# Mutating a nanobody against a winged helix-turn-helix domain

Target, a winged helix-turn-helix DNA-binding domain protein from unclassified Queuovirinae: MPKKIKRLRTLLKNRKNHGKDTICYHLLTKWADMEGFEDWKAMVNDMTAEGWLAPMPSNDQIRFRITL

Starting nanobody, numbered sequentially along the chain: QVQLVESGGGSVQAGGSLRLSCAASGRNASNYNMAWFRQAPGKERENVAVIVVGLNLTYYAESVKGRFTISRDNAKNTVYLQMNSLKPEDTAVYYCAAGDPDSFRPFIPSSINYWGQGTQVTVSS

This is the structural model for those sequences.
Amino acid sequence: MPKKIKRLRTLLKNRKNHGKDTICYHLLTKWADMEGFEDWKAMVNDMTAEGWLAPMPSNDQIRFRITL
Amino acid sequence: QVQLVESGGGSVQAGGSLRLSCAASGRNASNYNMAWFRQAPGKERENVAVIVVGLNLTYYAESVKGRFTISRDNAKNTVYLQMNSLKPEDTAVYYCAAGDPDSFRPFIPSSINYWGQGTQVTVSS
């Protein structure tokens, strides 16, 4: 597993441990930039494939539930 | 320009199933977010389901989650809505919609660039 994606798992776990069970595109795009991913959607697809994120119904911004 | 043509609407008894189709044509038709909306008499048009370009995820309104499935066949430039366990409350005109792939708010009507003509779905008790 790439070193970058392992760091993302830690970030998600820390977020969940601080009582935040969801994440919006804003933070995901910032994490992608910080970790050197060129495409935040590809990063999200990888995280979803690992079972770390799930889609969330929304009437506003694109959001995910953290499912770690 | 993108043109959207819906089909598959009709009448069905409660508990039944229907499959809606939306044929998309035009340059770059595959590069749009695709969605289904519906509008019942006297109500505002509401999102039912969305496929976001570049994400391997789909989004559903809570009222249809577990009963409806949106899918896309890129080879045919066609989007489907499989509607199972239909209820009278699902009675509406269903619209296919194509929205800006860069939109972060694909669930609202103002984010939609192209609409189909609509197809009537009627669910009787």

The target site spans helical residues including Tyr25, Lys41, Val44, Asn45 and Thr48, and a strand-and-loop stretch from Pro55 to Phe64. The binder's CDR2 loop touches both parts, while CDR3 mainly meets the target's loop. Every structure and binding effect here is a computational prediction, not a measurement. Each design mutates the incumbent, the best binder so far.

## 1. Gly54 to Glu, Leu57 to Arg

Checked in silico, Gly54 to Glu with Leu57 to Arg looks like a major downgrade. No reliable pose emerges. In the incumbent's CDR2, Gly54 hydrogen-bonds through its backbone to target Asn45, and Leu57 rests on target Thr48, Pro55 and Phe64. Crowding at the first position or charge on the second's largely nonpolar patch could be responsible.

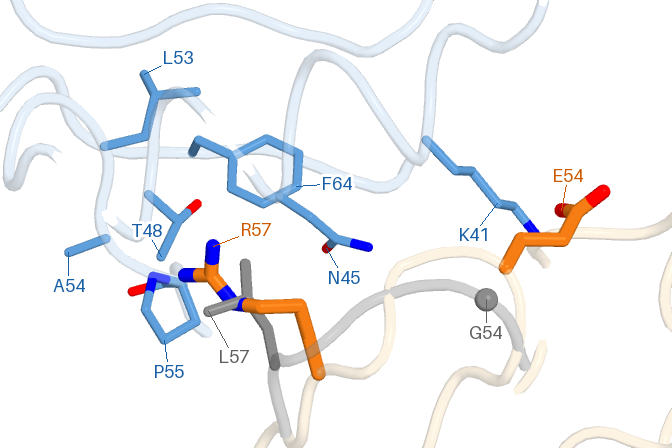
Leu57 to Arg and Gly54 to Glu, overlaid on the earlier pose near target Lys41, Asn45 and Phe64, with old side chains gray, new ones orange and target residues blue. Each close-up shows one of several predicted models, with close polar atoms joined by dashes; a bond that most other predictions lack is treated as absent in the text.

## 2. Asn56 to Gln, Leu57 to His, Tyr59 to Met

Grafting Asn56 to Gln, Leu57 to His and Tyr59 to Met onto the incumbent greatly loosens its predicted grip. The binder cannot be placed with confidence. Asn56 normally meets target Asn45, and Tyr59 covers target Pro55, Met56 and Ile62. With Leu57 also replaced, much of CDR2's binding face changes at once, obscuring the cause.

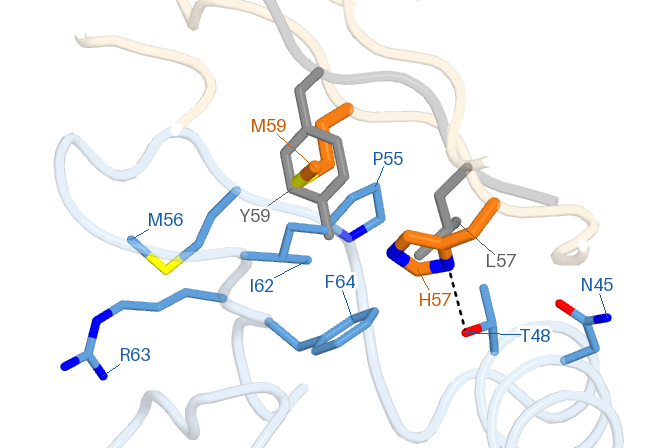
Leu57 to His and Tyr59 to Met beside target Thr48, Pro55, Ile62 and Phe64.

## 3. Thr58 to Ser

If the binder takes on Thr58 to Ser, its engagement is predicted to improve. This becomes the incumbent. Either residue only grazes target Pro55, so contacts do not explain the gain. Losing threonine's methyl branch may let CDR2 settle more comfortably.

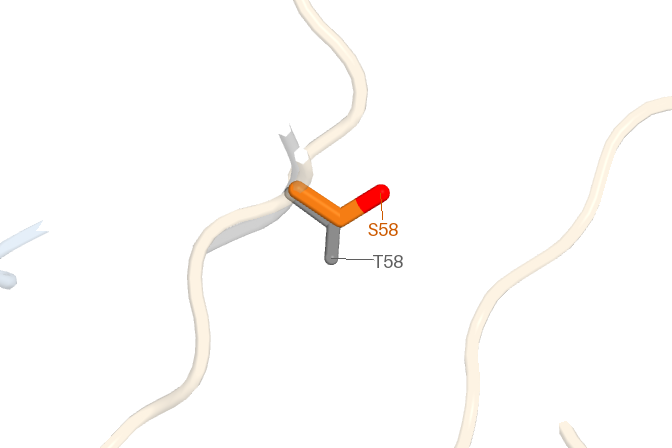
Thr58 to Ser, with no target residue near enough to draw.

## 4. Gly54 to Arg, Tyr59 to Asp, Pro101 to Thr

Together, Gly54 to Arg, Tyr59 to Asp and Pro101 to Thr render the binder far less potent in the model. Its pose is unresolved. The mutations enlarge the glycine, swap a packing ring for a charge, and alter a CDR3 residue whose backbone bonds to target Lys41. Any could contribute.

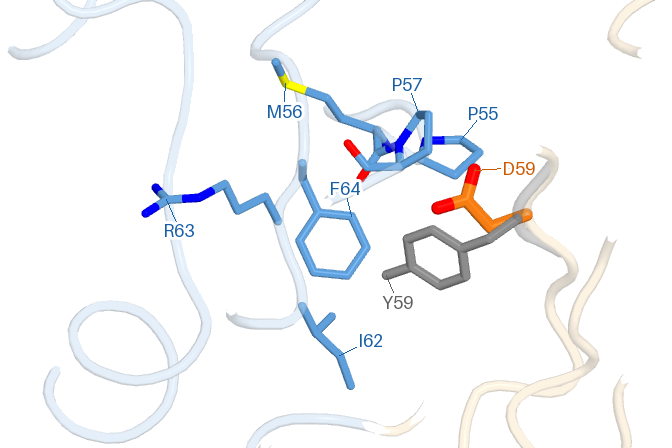
Tyr59 to Asp, overlaid on the earlier pose near target Pro55, Met56 and Ile62.

## 5. Leu57 to Phe

With Leu57 to Phe introduced, predicted affinity holds about steady, and the incumbent stays. The ring covers the same target residues, Thr48, Pro55 and Phe64, suggesting room for a larger hydrophobe. However, binder Val52 loses target Ile62, and binder Leu55 loses target Val44.

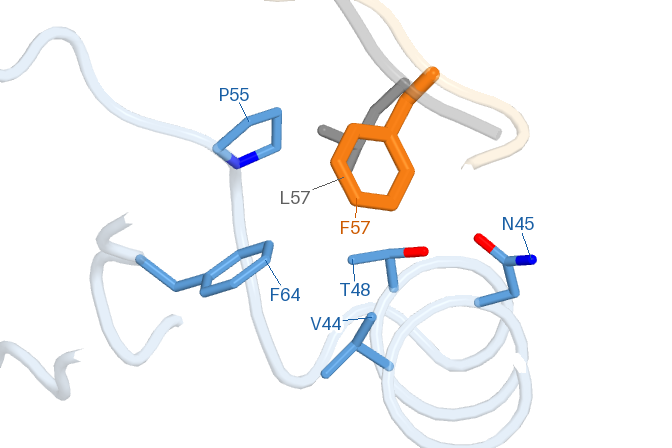
Leu57 to Phe against target Thr48, Pro55 and Phe64.

## 6. Leu55 to Phe

What Leu55 to Phe does is sharply reduce predicted binding. No dependable pose remains. The incumbent's leucine nestles against Trp40, Lys41 and Val44 on a target helix, where a rigid ring may fit poorly.

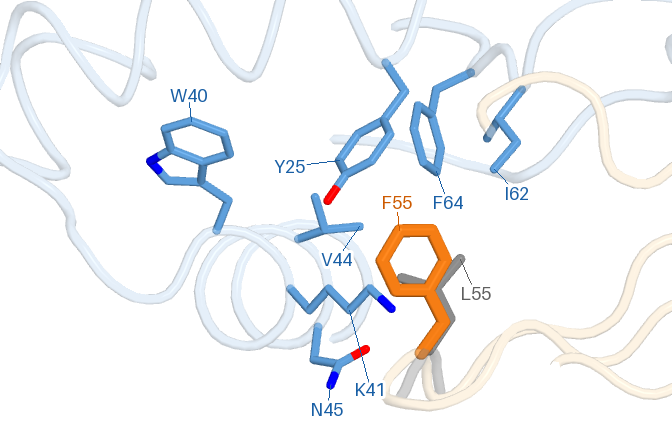
Leu55 to Phe near target Trp40, Lys41 and Val44.

## 7. Leu57 to Tyr, Phe107 to Ser

Checked computationally, Leu57 to Tyr with Phe107 to Ser looks like a severe downgrade. The placement is uncertain. Serine removes the CDR3 ring lying on target Ser58 and Ile62. Since position 57 tolerates phenylalanine, that removal is a plausible cause, though tyrosine's hydroxyl could also hurt.

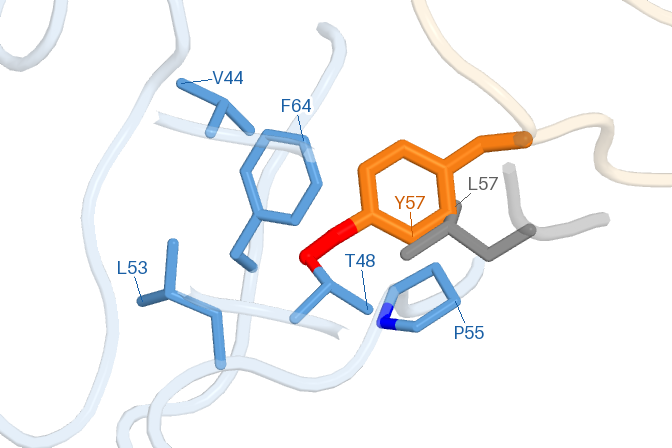
Leu57 to Tyr near target Thr48, Pro55 and Phe64.

## 8. Gly54 to Leu

Grafting Gly54 to Leu onto the incumbent drastically weakens its modelled hold. No convincing pose is found. This isolates position 54 and adds no charge, suggesting that the backbone bond to target Asn45 needs glycine's small size or flexibility.

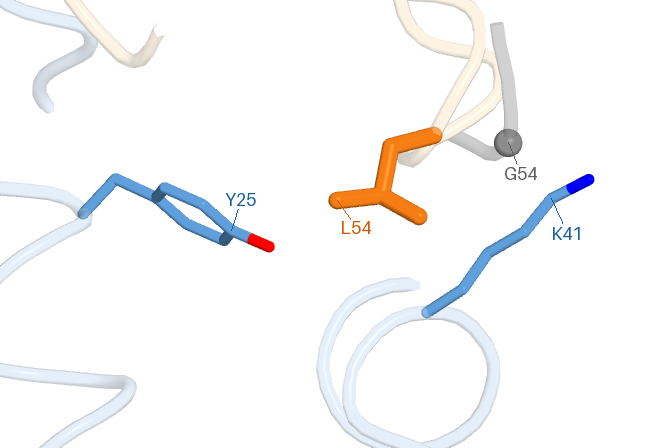
Gly54 to Leu near target Tyr25 and Lys41.

## 9. Tyr59 to Trp

If the binder takes on Tyr59 to Trp, its predicted engagement is roughly preserved. Tryptophan keeps target Pro55 and Ile62, trades Met56 for Phe64, and hydrogen-bonds to the Arg63 backbone. Binder Phe104 also reaches target His26, and Phe107 reaches target Asn59 and Gln61. These extra contacts bring no clear benefit, so the incumbent stands.

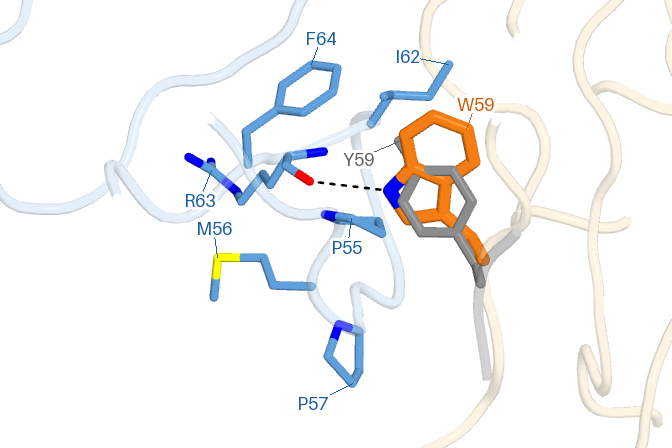
Tyr59 to Trp among target Pro55, Ile62, Arg63 and Phe64.

## 10. Asn28 to Thr, Phe104 to Met, Ile112 to Phe

Combined, Asn28 to Thr, Phe104 to Met and Ile112 to Phe render the binder more potent in the prediction. All carry forward. In CDR3, Met104 keeps the packing on target Tyr25 and the backbone bond with Ile62, and adds Trp40, perhaps through its flexibility. Binder Leu55 gains target Phe64, and Tyr59 bonds to the target's Arg63 backbone. Positions 28 (CDR1) and 112 (CDR3) make no steady contact, but credit cannot be apportioned.

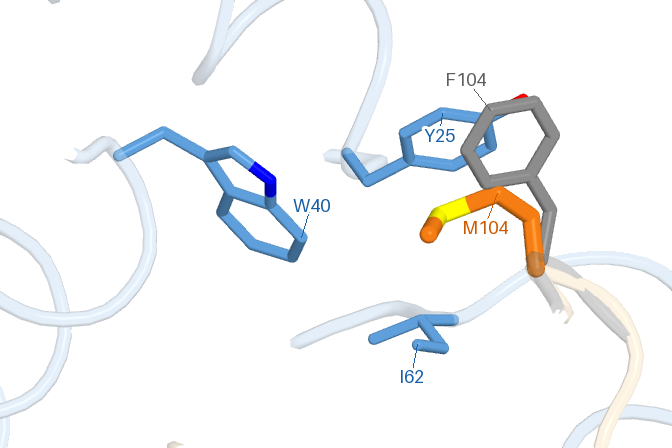
Phe104 to Met beside target Tyr25, Trp40 and Ile62.

## 11. Gly54 to Ile

With Gly54 to Ile introduced, predicted affinity falls steeply. Again the pose is unreliable. Like leucine, isoleucine probably crowds or distorts the backbone approaching target Asn45.

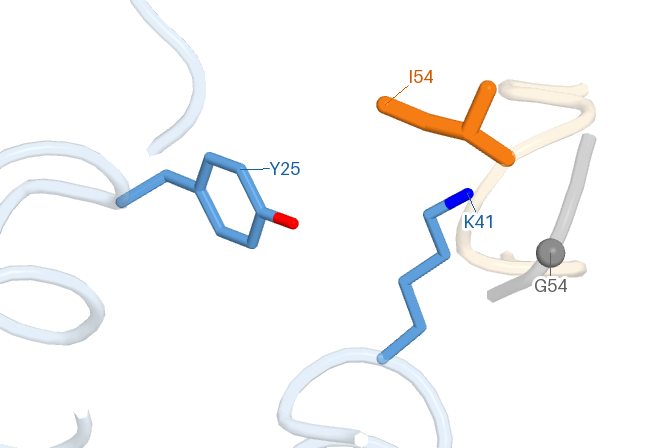
Gly54 to Ile near target Tyr25 and Lys41.

## 12. Asp102 to Asn, Ile108 to Leu

What Asp102 to Asn and Ile108 to Leu do together is boost predicted binding. This is the new incumbent. In CDR3, position 102 has no lasting target contact and 108 merely brushes target Asn59, before and after. Removing a charge or reshaping the loop might help, but their contacts offer no explanation.

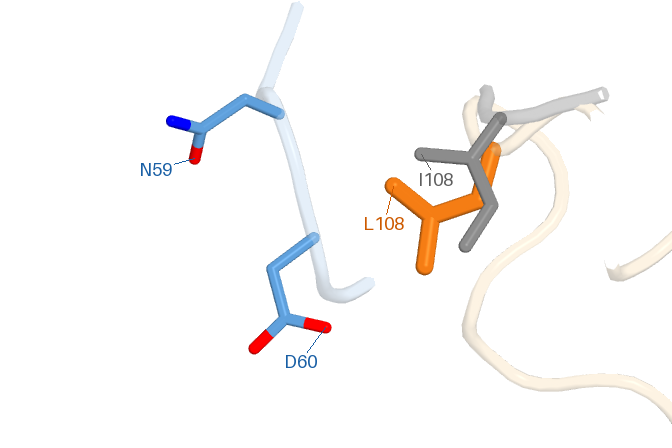
Ile108 to Leu near target Asn59 and Asp60.

## 13. Leu55 to Met, Leu57 to Phe, Ser103 to Lys

Checked in silico, Leu55 to Met, Leu57 to Phe and Ser103 to Lys look like a large downgrade. Met55 exchanges target Val44 and Phe64 for Trp40 and Ile62, while Phe57 takes over the vacated residues. Lys103 loses serine's faint touch on target Ile62. Binder Asn56 loses its side-chain bond to target Asn45, and Tyr59 its bond to target Arg63, suggesting that the repacking displaces CDR2.

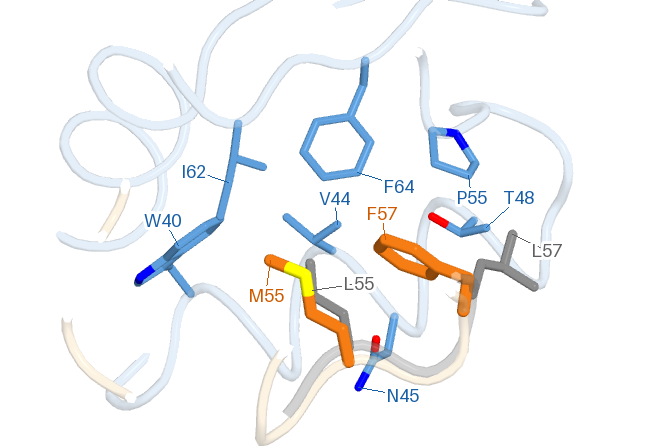
Leu55 to Met and Leu57 to Phe near target Trp40, Val44, Pro55 and Phe64.

## 14. Ser58 to Thr

Grafting Ser58 to Thr back onto the incumbent markedly loosens its computed grip. The residue still only skims target Pro55. However, target Phe64 passes from binder Leu55 to Leu57, and Asn56 loses its side-chain bond to target Asn45. As in design 3, serine is favored, probably through its effect on neighboring residues.

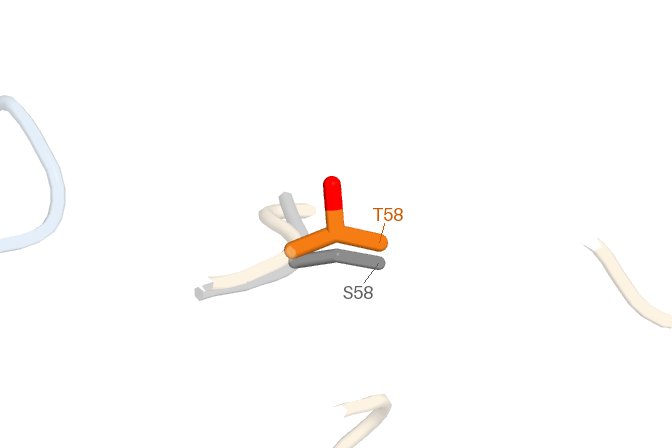
Ser58 to Thr, with no target residue within drawing range.

## 15. Asn56 to Leu, Arg105 to Tyr, Phe107 to Asn

If the binder takes on Asn56 to Leu, Arg105 to Tyr and Phe107 to Asn, its engagement is expected to be badly impaired. Leu56 keeps the backbone bond to target Asn45 but cannot make the side-chain one. Tyr105 forfeits arginine's salt bridge with target Asp60. Asn107 retains only target Gln61, abandoning Ser58, Asp60 and Ile62. Binder Met104 also loses its backbone bond with target Ile62. Each loss could matter.

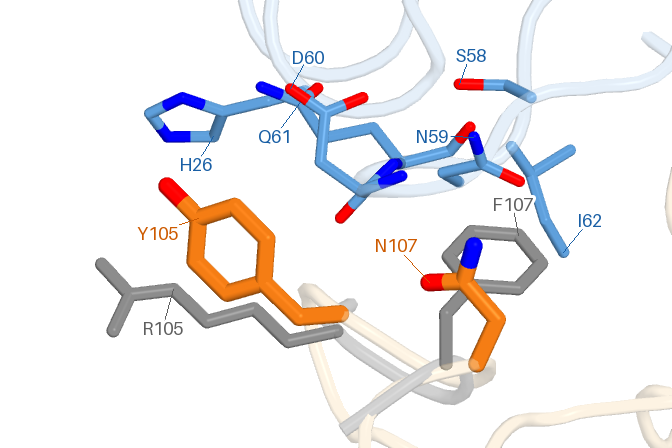
Phe107 to Asn and Arg105 to Tyr near target Asp60, Gln61 and Ile62, with the old binder overlaid on the new pose.

## 16. Tyr59 to Leu

Tyr59 to Leu renders the binder much less potent in the model. Tyrosine spans target Pro55, Met56 and Phe64 and bonds to the Arg63 backbone, whereas leucine reaches only Ile62. Binder Asn56 and Met104 lose hydrogen bonds too. Given tryptophan's tolerance, this position appears to need a large ring bearing a hydrogen-bond donor.

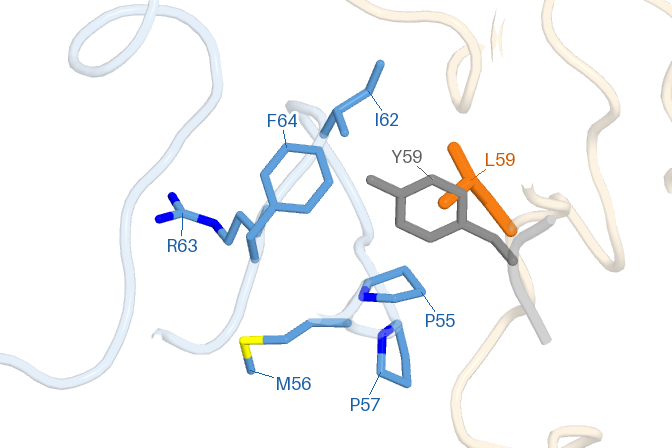
Tyr59 to Leu among target Pro55, Met56, Ile62 and Phe64.

## 17. Leu55 to Phe, Ser58 to Gly, Phe107 to Pro

With Leu55 to Phe, Ser58 to Gly and Phe107 to Pro introduced, predicted affinity drops heavily. Phe55 keeps leucine's contacts and adds target Trp40, although it fares poorly alone in design 6. Gly58 still grazes target Pro55. Pro107 gives up the target's loop except for a light touch on Ser58. The Tyr59 bond to target Arg63 and the Arg105 salt bridge to target Asp60 vanish, suggesting that both binder loops are disturbed.

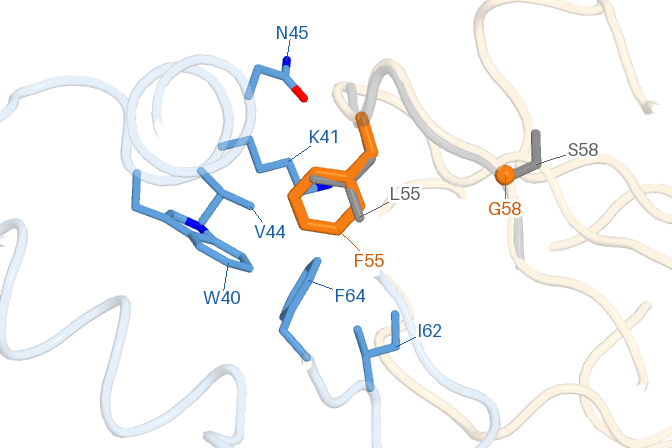
Leu55 to Phe and Ser58 to Gly, with target Trp40, Lys41, Val44 and Phe64.

## What the target wants

Design 12 is the overall best, with a confidently modelled interface and far better predicted binding than the start. It carries Asn28 to Thr, Thr58 to Ser, Asp102 to Asn, Phe104 to Met, Ile108 to Leu and Ile112 to Phe.

Final sequence: QVQLVESGGGSVQAGGSLRLSCAASGRTASNYNMAWFRQAPGKERENVAVIVVGLNLSYYAESVKGRFTISRDNAKNTVYLQMNSLKPEDTAVYYCAAGDPNSMRPFLPSSFNYWGQGTQVTVSS

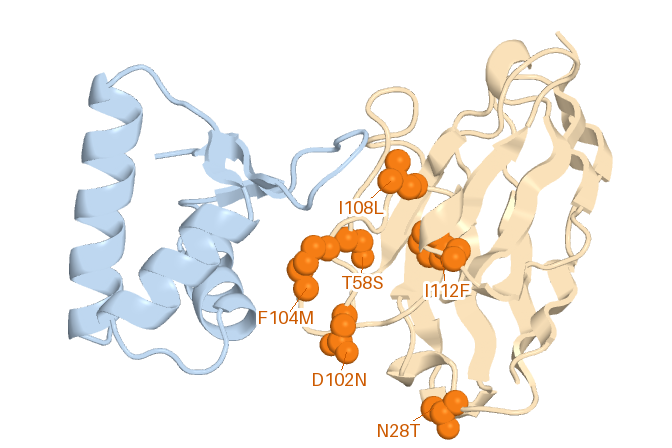
The final complex, with the target pale blue, the binder pale orange and mutated side chains as orange spheres.

In CDR2, the predictions favor Gly54 and Asn56 hydrogen-bonding to target Asn45, and Leu55 against target Lys41, Val44 and Phe64. Position 57 suits leucine or phenylalanine over target Thr48 and Pro55. Serine beats threonine at 58 despite scant contact. Position 59 suits tyrosine or tryptophan, covering target Pro55 and bonding to the Arg63 backbone.

In CDR3, the favored arrangement has Met104 on target Tyr25 and backbone-bonded to Ile62, Arg105 paired with target Asp60, and Pro106 and Phe107 against the target's loop around Ile62. The evidence for these side chains is less direct, since none is mutated alone.

The predictions argue against bulk at 54, phenylalanine at 55, threonine at 58 and leucine at 59. Combinations that put polar side chains at 57 or remove the ring at 107 also fare poorly.